Client: What surface does this nanobody cover on its target, a bacterial TfoX N-terminal domain-containing protein?

Target: MLDSICPIHSSHYLCSNALSSNGASNMSVDSEFTAFVLDQLSSMGTFETSNQFGGTALLRNGAAFAKIKHGSLWLRVDAGNVDDFIEKGMVQYTYGKDGSRKLNFYETPAEVLEEAETLIQWATKACDAASRSKK

Starting nanobody: QVQLQESGGGLVQAGGSLRLSCAASGSTDLIDQMGWYRQAPGKEREFVAAINPEGETDYRDSVKGRFTISRDNAKNTVYLQMNSLKPEDTAVYYCAALVIDGGDLYLYWGQGTQVTVSS

Predicted complex (target, then binder):
Amino acid sequence: MLDSICPIHSSHYLCSNALSSNGASNMSVDSEFTAFVLDQLSSMGTFETSNQFGGTALLRNGAAFAKIKHGSLWLRVDAGNVDDFIEKGMVQYTYGKDGSRKLNFYETPAEVLEEAETLIQWATKACDAASRSKK
Amino acid sequence: QVQLQESGGGLVQAGGSLRLSCAASGSTDLIDQMGWYRQAPGKEREFVAAINPEGETDYRDSVKGRFTISRDNAKNTVYLQMNSLKPEDTAVYYCAALVIDGGDLYLYWGQGTQVTVSS
């Protein structure tokens, strides 16, 4: 309905709902980035998105393979893919009062994020990593 | 794994108050953040309020000043005090828990409790 009129600030393929609700049309930077990421991953197959406290999780089978927060996309890693991130100088997600706690997620390189086909390859490895953690 | 059970919903007149509760059971020592979301008919589920283990809170702008989230760590329970209720607050309210296990993220939802605000 309104995706053709939501260029850079409103959006995102959620613009039709944003127009129907006054408050919903006021897009945050994180909302615009989230819409961009979802568009880049549109041919990846099915996954669930869920707003978390302070961010958005992308999940398969109840486990997050990605997290969006502070304008960055963070991908799940394990021994099978973490070296790709380290080679690019990417940092691990930290949280908590003094940043002392860590998640098994690393920041996505900008050049990966900007190429949908490449991003899907990296996100698929993140799904594989999340799947392996069940063992 | 974590199970969440909401309670406290119901029918209330505009301007009234309700207090929602959400009790967590199971692997509750792994729960990080807890909070509330809501979904009105024909709309997407939206964030309402959250509280982290340190007691910091966050609120959707439209409920700020009217809703208060709190938690009782001994009971693994989170509460949402909803004051000055408006018809647009009518929705199914869902409790959510973010679980961190071994550095991985898992999100659990309750079954929801209906809140109906009549004018």

Consultant: Mostly strands and neighboring loops. All structures and outcomes here are computed predictions, with no assay behind them. Numbering runs sequentially along each chain, without an antibody scheme.

Client: Each trial mutates the binder's best version so far, the parent sequence. In CDR3, Tyr106 rests against target Ala63. Hypothetically, would Tyr106Ile make binding worse or better?

Consultant: Worse, by prediction. No reliable pose emerges, but branched isoleucine may cover that small alanine less well than a flat ring.

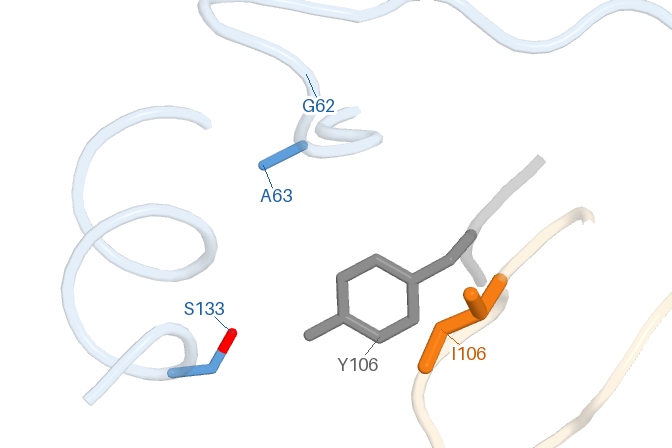
Tyr106Ile, with the old side chain gray, the new one orange, and target Gly62, Ala63 and Ser133 blue. Only one of the repeated predictions is pictured each time, with dashes for its possible hydrogen bonds; the text counts only contacts that most of the models share.

Client: Gly103 shares a backbone hydrogen bond with target Asn104. True or false: Gly103Thr is expected to outperform the parent sequence.

Consultant: False, it is expected to underperform badly. Its placement is uncertain; the backbone pairing may need glycine's small size or flexibility.

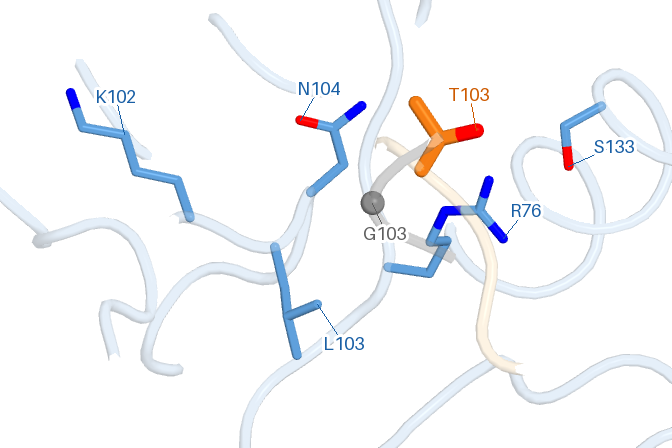
Gly103Thr beside target Lys102, Leu103 and Asn104.

Client: Binder Asp104 forms a salt bridge with target Arg76 and hydrogen bonds with target Asn104 and Ser133. Does Asp104Tyr make the association less stable?

Consultant: Yes, the modelled association becomes less stable, with no dependable pose. Losing the negative charge opposite arginine is a likely cause.

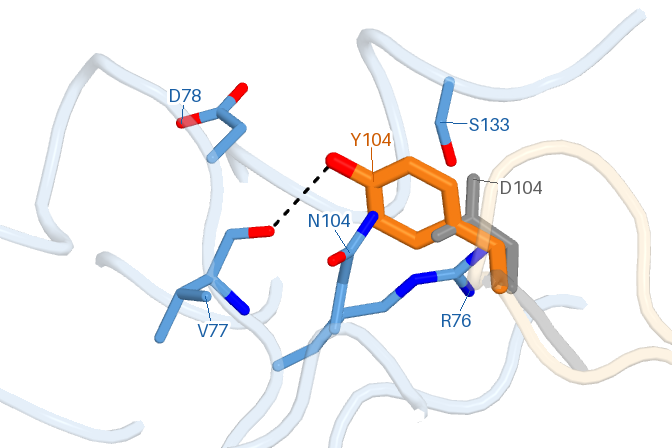
Asp104Tyr near target Arg76, Asn104 and Ser133.

Client: Would Asp104Thr, a smaller replacement for that partner of target Arg76, count as affinity-maturing?

Consultant: No, it erodes predicted affinity, and its contacts are unresolved. Both neutral replacements fall short, which suggests charge matters more than size.

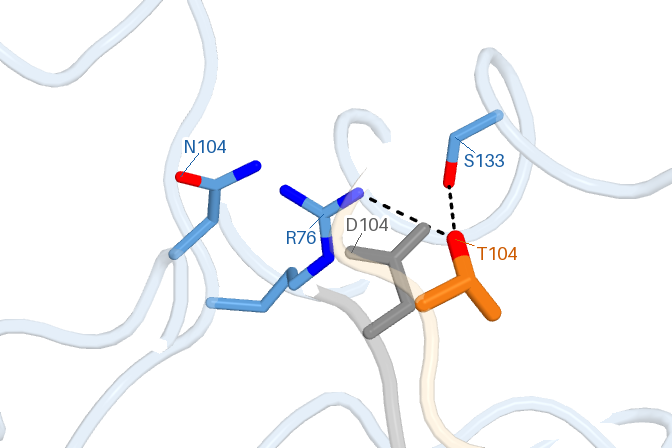
Asp104Thr with target Arg76, Asn104 and Ser133.

Client: Gly103Leu + Tyr106Arg replaces the residues meeting target Asn104 and Ala63. Would binding be worse or better?

Consultant: Far worse, the predictions say, with no trustworthy pose. That fits the earlier losses at both positions, though neither mutation's share is known.

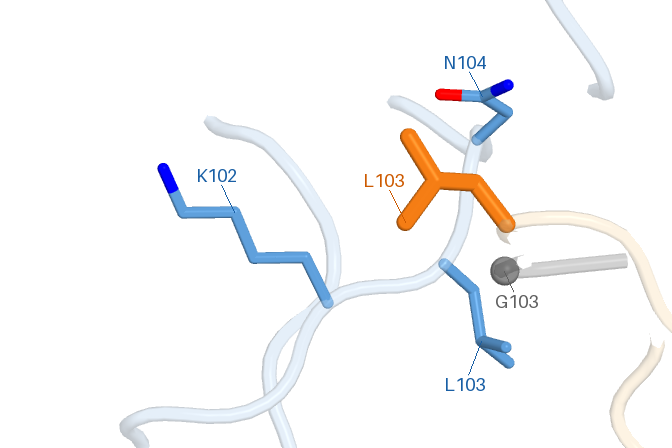
Gly103Leu beside target Lys102, Leu103 and Asn104.

Client: Leu98 in CDR3 lies against target Gln52. True or false: Leu98Thr would outperform the parent sequence.

Consultant: True, it is predicted to bind better and is carried forward. Threonine only grazes Gln52, while binder Trp109 gains a hydrogen bond to target Glu48 and binder Leu105 loses contact with target Leu103. A smaller, polar side chain may suit the neighboring glutamine and let the loop resettle.

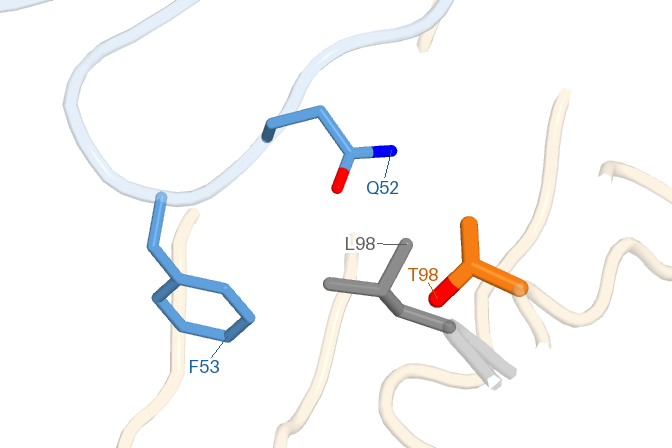
Leu98Thr near target Gln52 and Phe53.

Client: Asn52 in CDR2 contacts target Phe53. Does Asn52Gln destabilize the association?

Consultant: Yes, the computed association is far less stable. No clear pose results, but with the amide retained, the extra length may be crowding the ring.

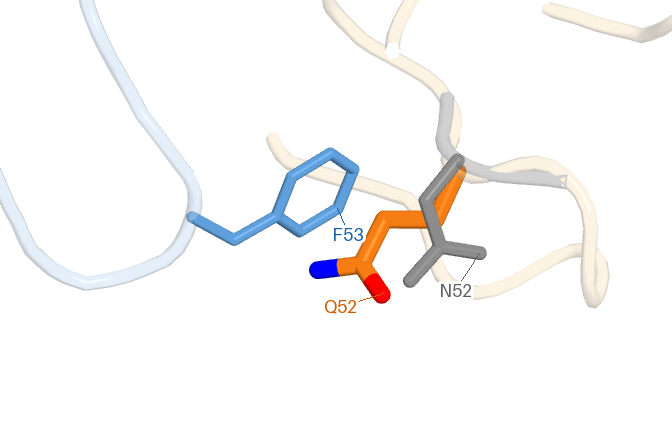
Asn52Gln, overlaid on the earlier design's pose, beside target Phe53.

Client: In CDR3, Leu105 touches target Ala64 and Phe105, and Leu107 touches target Leu59. Their backbones hydrogen-bond to target Ala64 and Gly62, respectively. Would Leu105Asn + Leu107Tyr mature affinity?

Consultant: No, predicted affinity drops sharply, and the binder cannot be placed reliably. Polar asparagine may suit the hydrophobic patch poorly, or tyrosine may be too bulky; the trial cannot separate them.

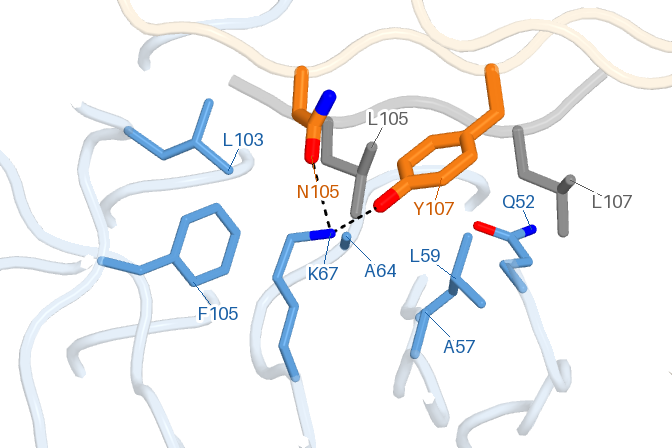
Leu105Asn + Leu107Tyr among target Leu59, Ala64 and Phe105.

Client: Gln33 in CDR1 lies against target Gln52 and Phe53, and Leu107 against target Leu59. Would Gln33Met + Leu107His bind worse or better?

Consultant: Much worse in the model, without a settled pose. Histidine may be too polar opposite Leu59, although methionine could also contribute.

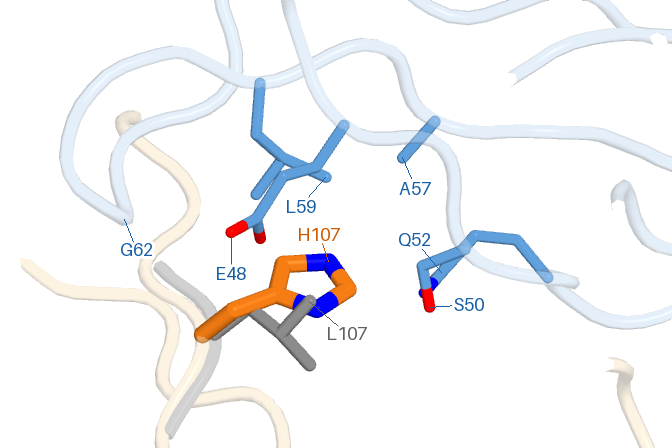
Leu107His, overlaid on the earlier design's pose, near target Ser50, Leu59 and Gly62.

Client: Tyr59 in CDR2 has no consistent target contact, and Thr98 brushes target Gln52. True or false: Tyr59Asp + Thr98Glu would beat the parent sequence.

Consultant: False, it is predicted to fall far behind, with uncertain geometry. Glutamate might bury a charge at the interface, or losing tyrosine might unsettle the nanobody itself.

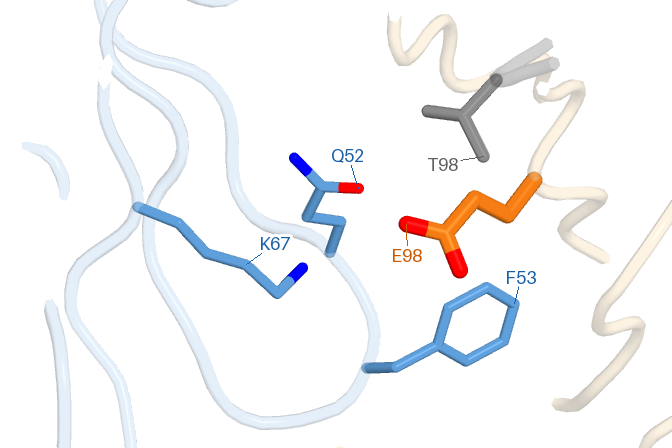
Thr98Glu near target Gln52, Phe53 and Lys67.

Client: Thr57 in CDR2 skims target Phe53, while Leu107 meets target Leu59 and Gly62. Does Thr57Asn + Leu107Ile make the complex less stable?

Consultant: Yes, far less stable as modelled, and the pose shifts. Asn57 makes no lasting contact. Ile107 touches target Gln52 and Leu59 but lacks the backbone bond to Gly62, and binder Trp109 loses its bond to target Glu48. Isoleucine's branching near the backbone may disturb the pairing, though neither mutation is tested alone.

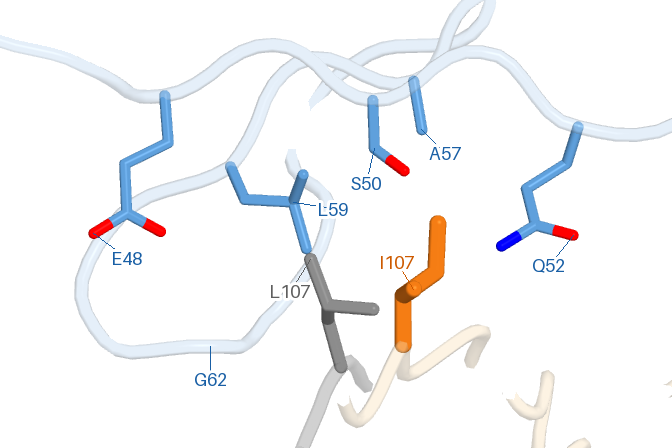
Leu107Ile among target Glu48, Gln52, Leu59 and Gly62.

Client: Would Leu105Trp, enlarging the residue against target Ala64 and Phe105, be affinity-maturing?

Consultant: No, it severely erodes expected affinity and leaves no credible pose. Tryptophan is hydrophobic too, so the site probably also demands something near leucine's size.

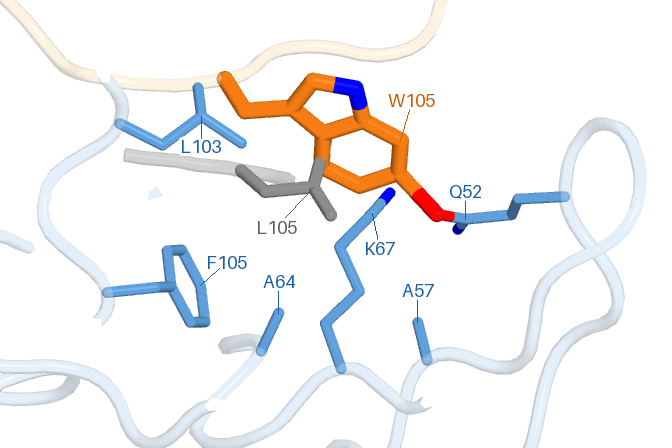
Leu105Trp among target Ala64, Leu103 and Phe105.

Client: Glu56 in CDR2 leans on target Phe53. Would Glu56Met make binding worse or better?

Consultant: Better, by prediction, so it joins the parent sequence. Methionine keeps that contact, and binder Gln33 gains a hydrogen bond to the backbone of target Asn51. An uncharged, sulfur-bearing side chain plausibly suits an aromatic ring better than a carboxylate does.

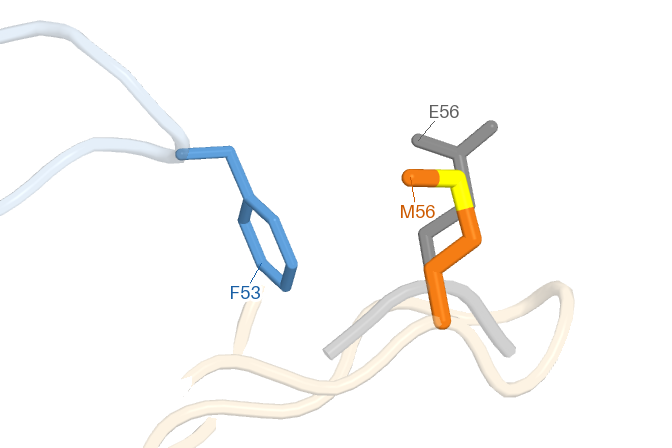
Glu56Met beside target Phe53.

Client: Next door, Thr57 only brushes target Phe53. True or false: Thr57Met would outperform the parent sequence.

Consultant: False, the two roughly tie in predicted binding, so threonine stays. Methionine also just grazes the ring, perhaps sitting too far out to help.

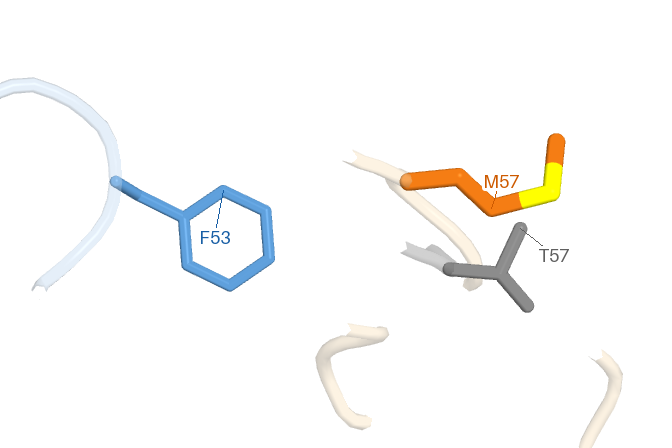
Thr57Met beside target Phe53.

Client: Gln33 now bonds to target Asn51 and touches Gln52 and Phe53, while binder Pro53 in CDR2 has no stable contact. Does Gln33Ile + Pro53Ser weaken the association?

Consultant: No, the computed association becomes more stable, and both mutations are kept. Ile33 gives up the hydrogen bond but retains the packing; Ser53 has no regular contact either. Binder Phe47 trades target Asn51 for Gln52, and binder Asp58 gains a hydrogen bond to the backbone of target Phe53. Isoleucine may offer better nonpolar packing, or serine may relax CDR2, but neither can be credited alone.

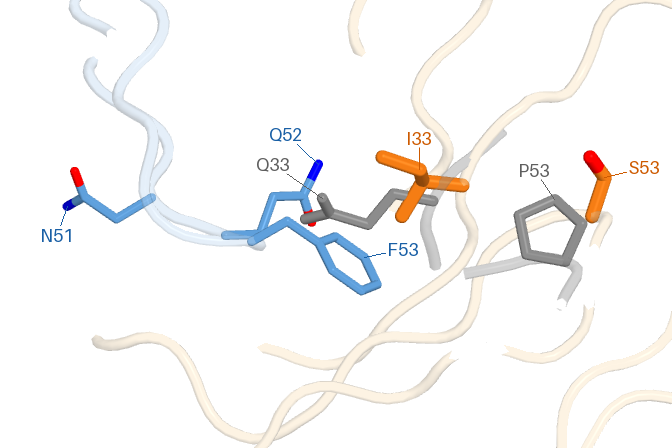
Gln33Ile + Pro53Ser with target Asn51, Gln52 and Phe53.

Client: Leu107 still touches target Leu59 and pairs with Gly62. Would Leu107Arg mature affinity?

Consultant: No, predicted affinity declines. Arginine keeps both contacts and adds a hydrogen bond to target Ser50, so the contacts do not explain the loss. Partly burying a charge is one possible cost.

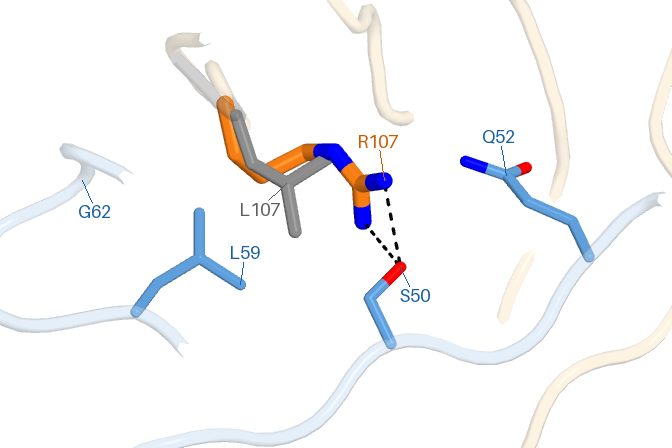
Leu107Arg near target Ser50, Leu59 and Gly62.

Client: Which design ranks highest overall?

Consultant: The one with Gln33Ile + Pro53Ser + Glu56Met + Leu98Thr. It is predicted to bind far better than the start, with a confidently modelled interface in which Thr98 now hydrogen-bonds to target Gln52.

Final nanobody: QVQLQESGGGLVQAGGSLRLSCAASGSTDLIDIMGWYRQAPGKEREFVAAINSEGMTDYRDSVKGRFTISRDNAKNTVYLQMNSLKPEDTAVYYCAATVIDGGDLYLYWGQGTQVTVSS

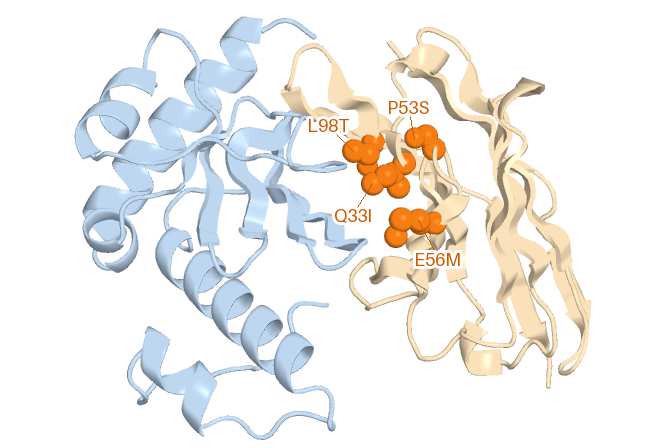
The whole final complex, with the target pale blue, the binder pale orange, and side chains that differ from the start as orange spheres.

Client: What does this target want from a binder?

Consultant: The predictions favor a CDR3 whose backbone pairs with target Asn104, Ala64 and Gly62. That loop does best with tiny Gly103, acidic Asp104 facing target Arg76, aromatic Tyr106 over target Ala63, and leucines at 105 and 107 against the hydrophobic strand surface.

Around target Gln52 and Phe53, they favor small, polar Thr98, compact Asn52 and nonpolar Met56, with Ile33 and Ser53 supported only as a pair. Binder Tyr37 adds hydrogen bonds there, and Ile100 covers target Tyr95 and Leu103, though neither is varied.

They argue against enlarging binder positions 52, 103 or 105, neutralizing 104, or putting arginine at 107, even for an extra hydrogen bond.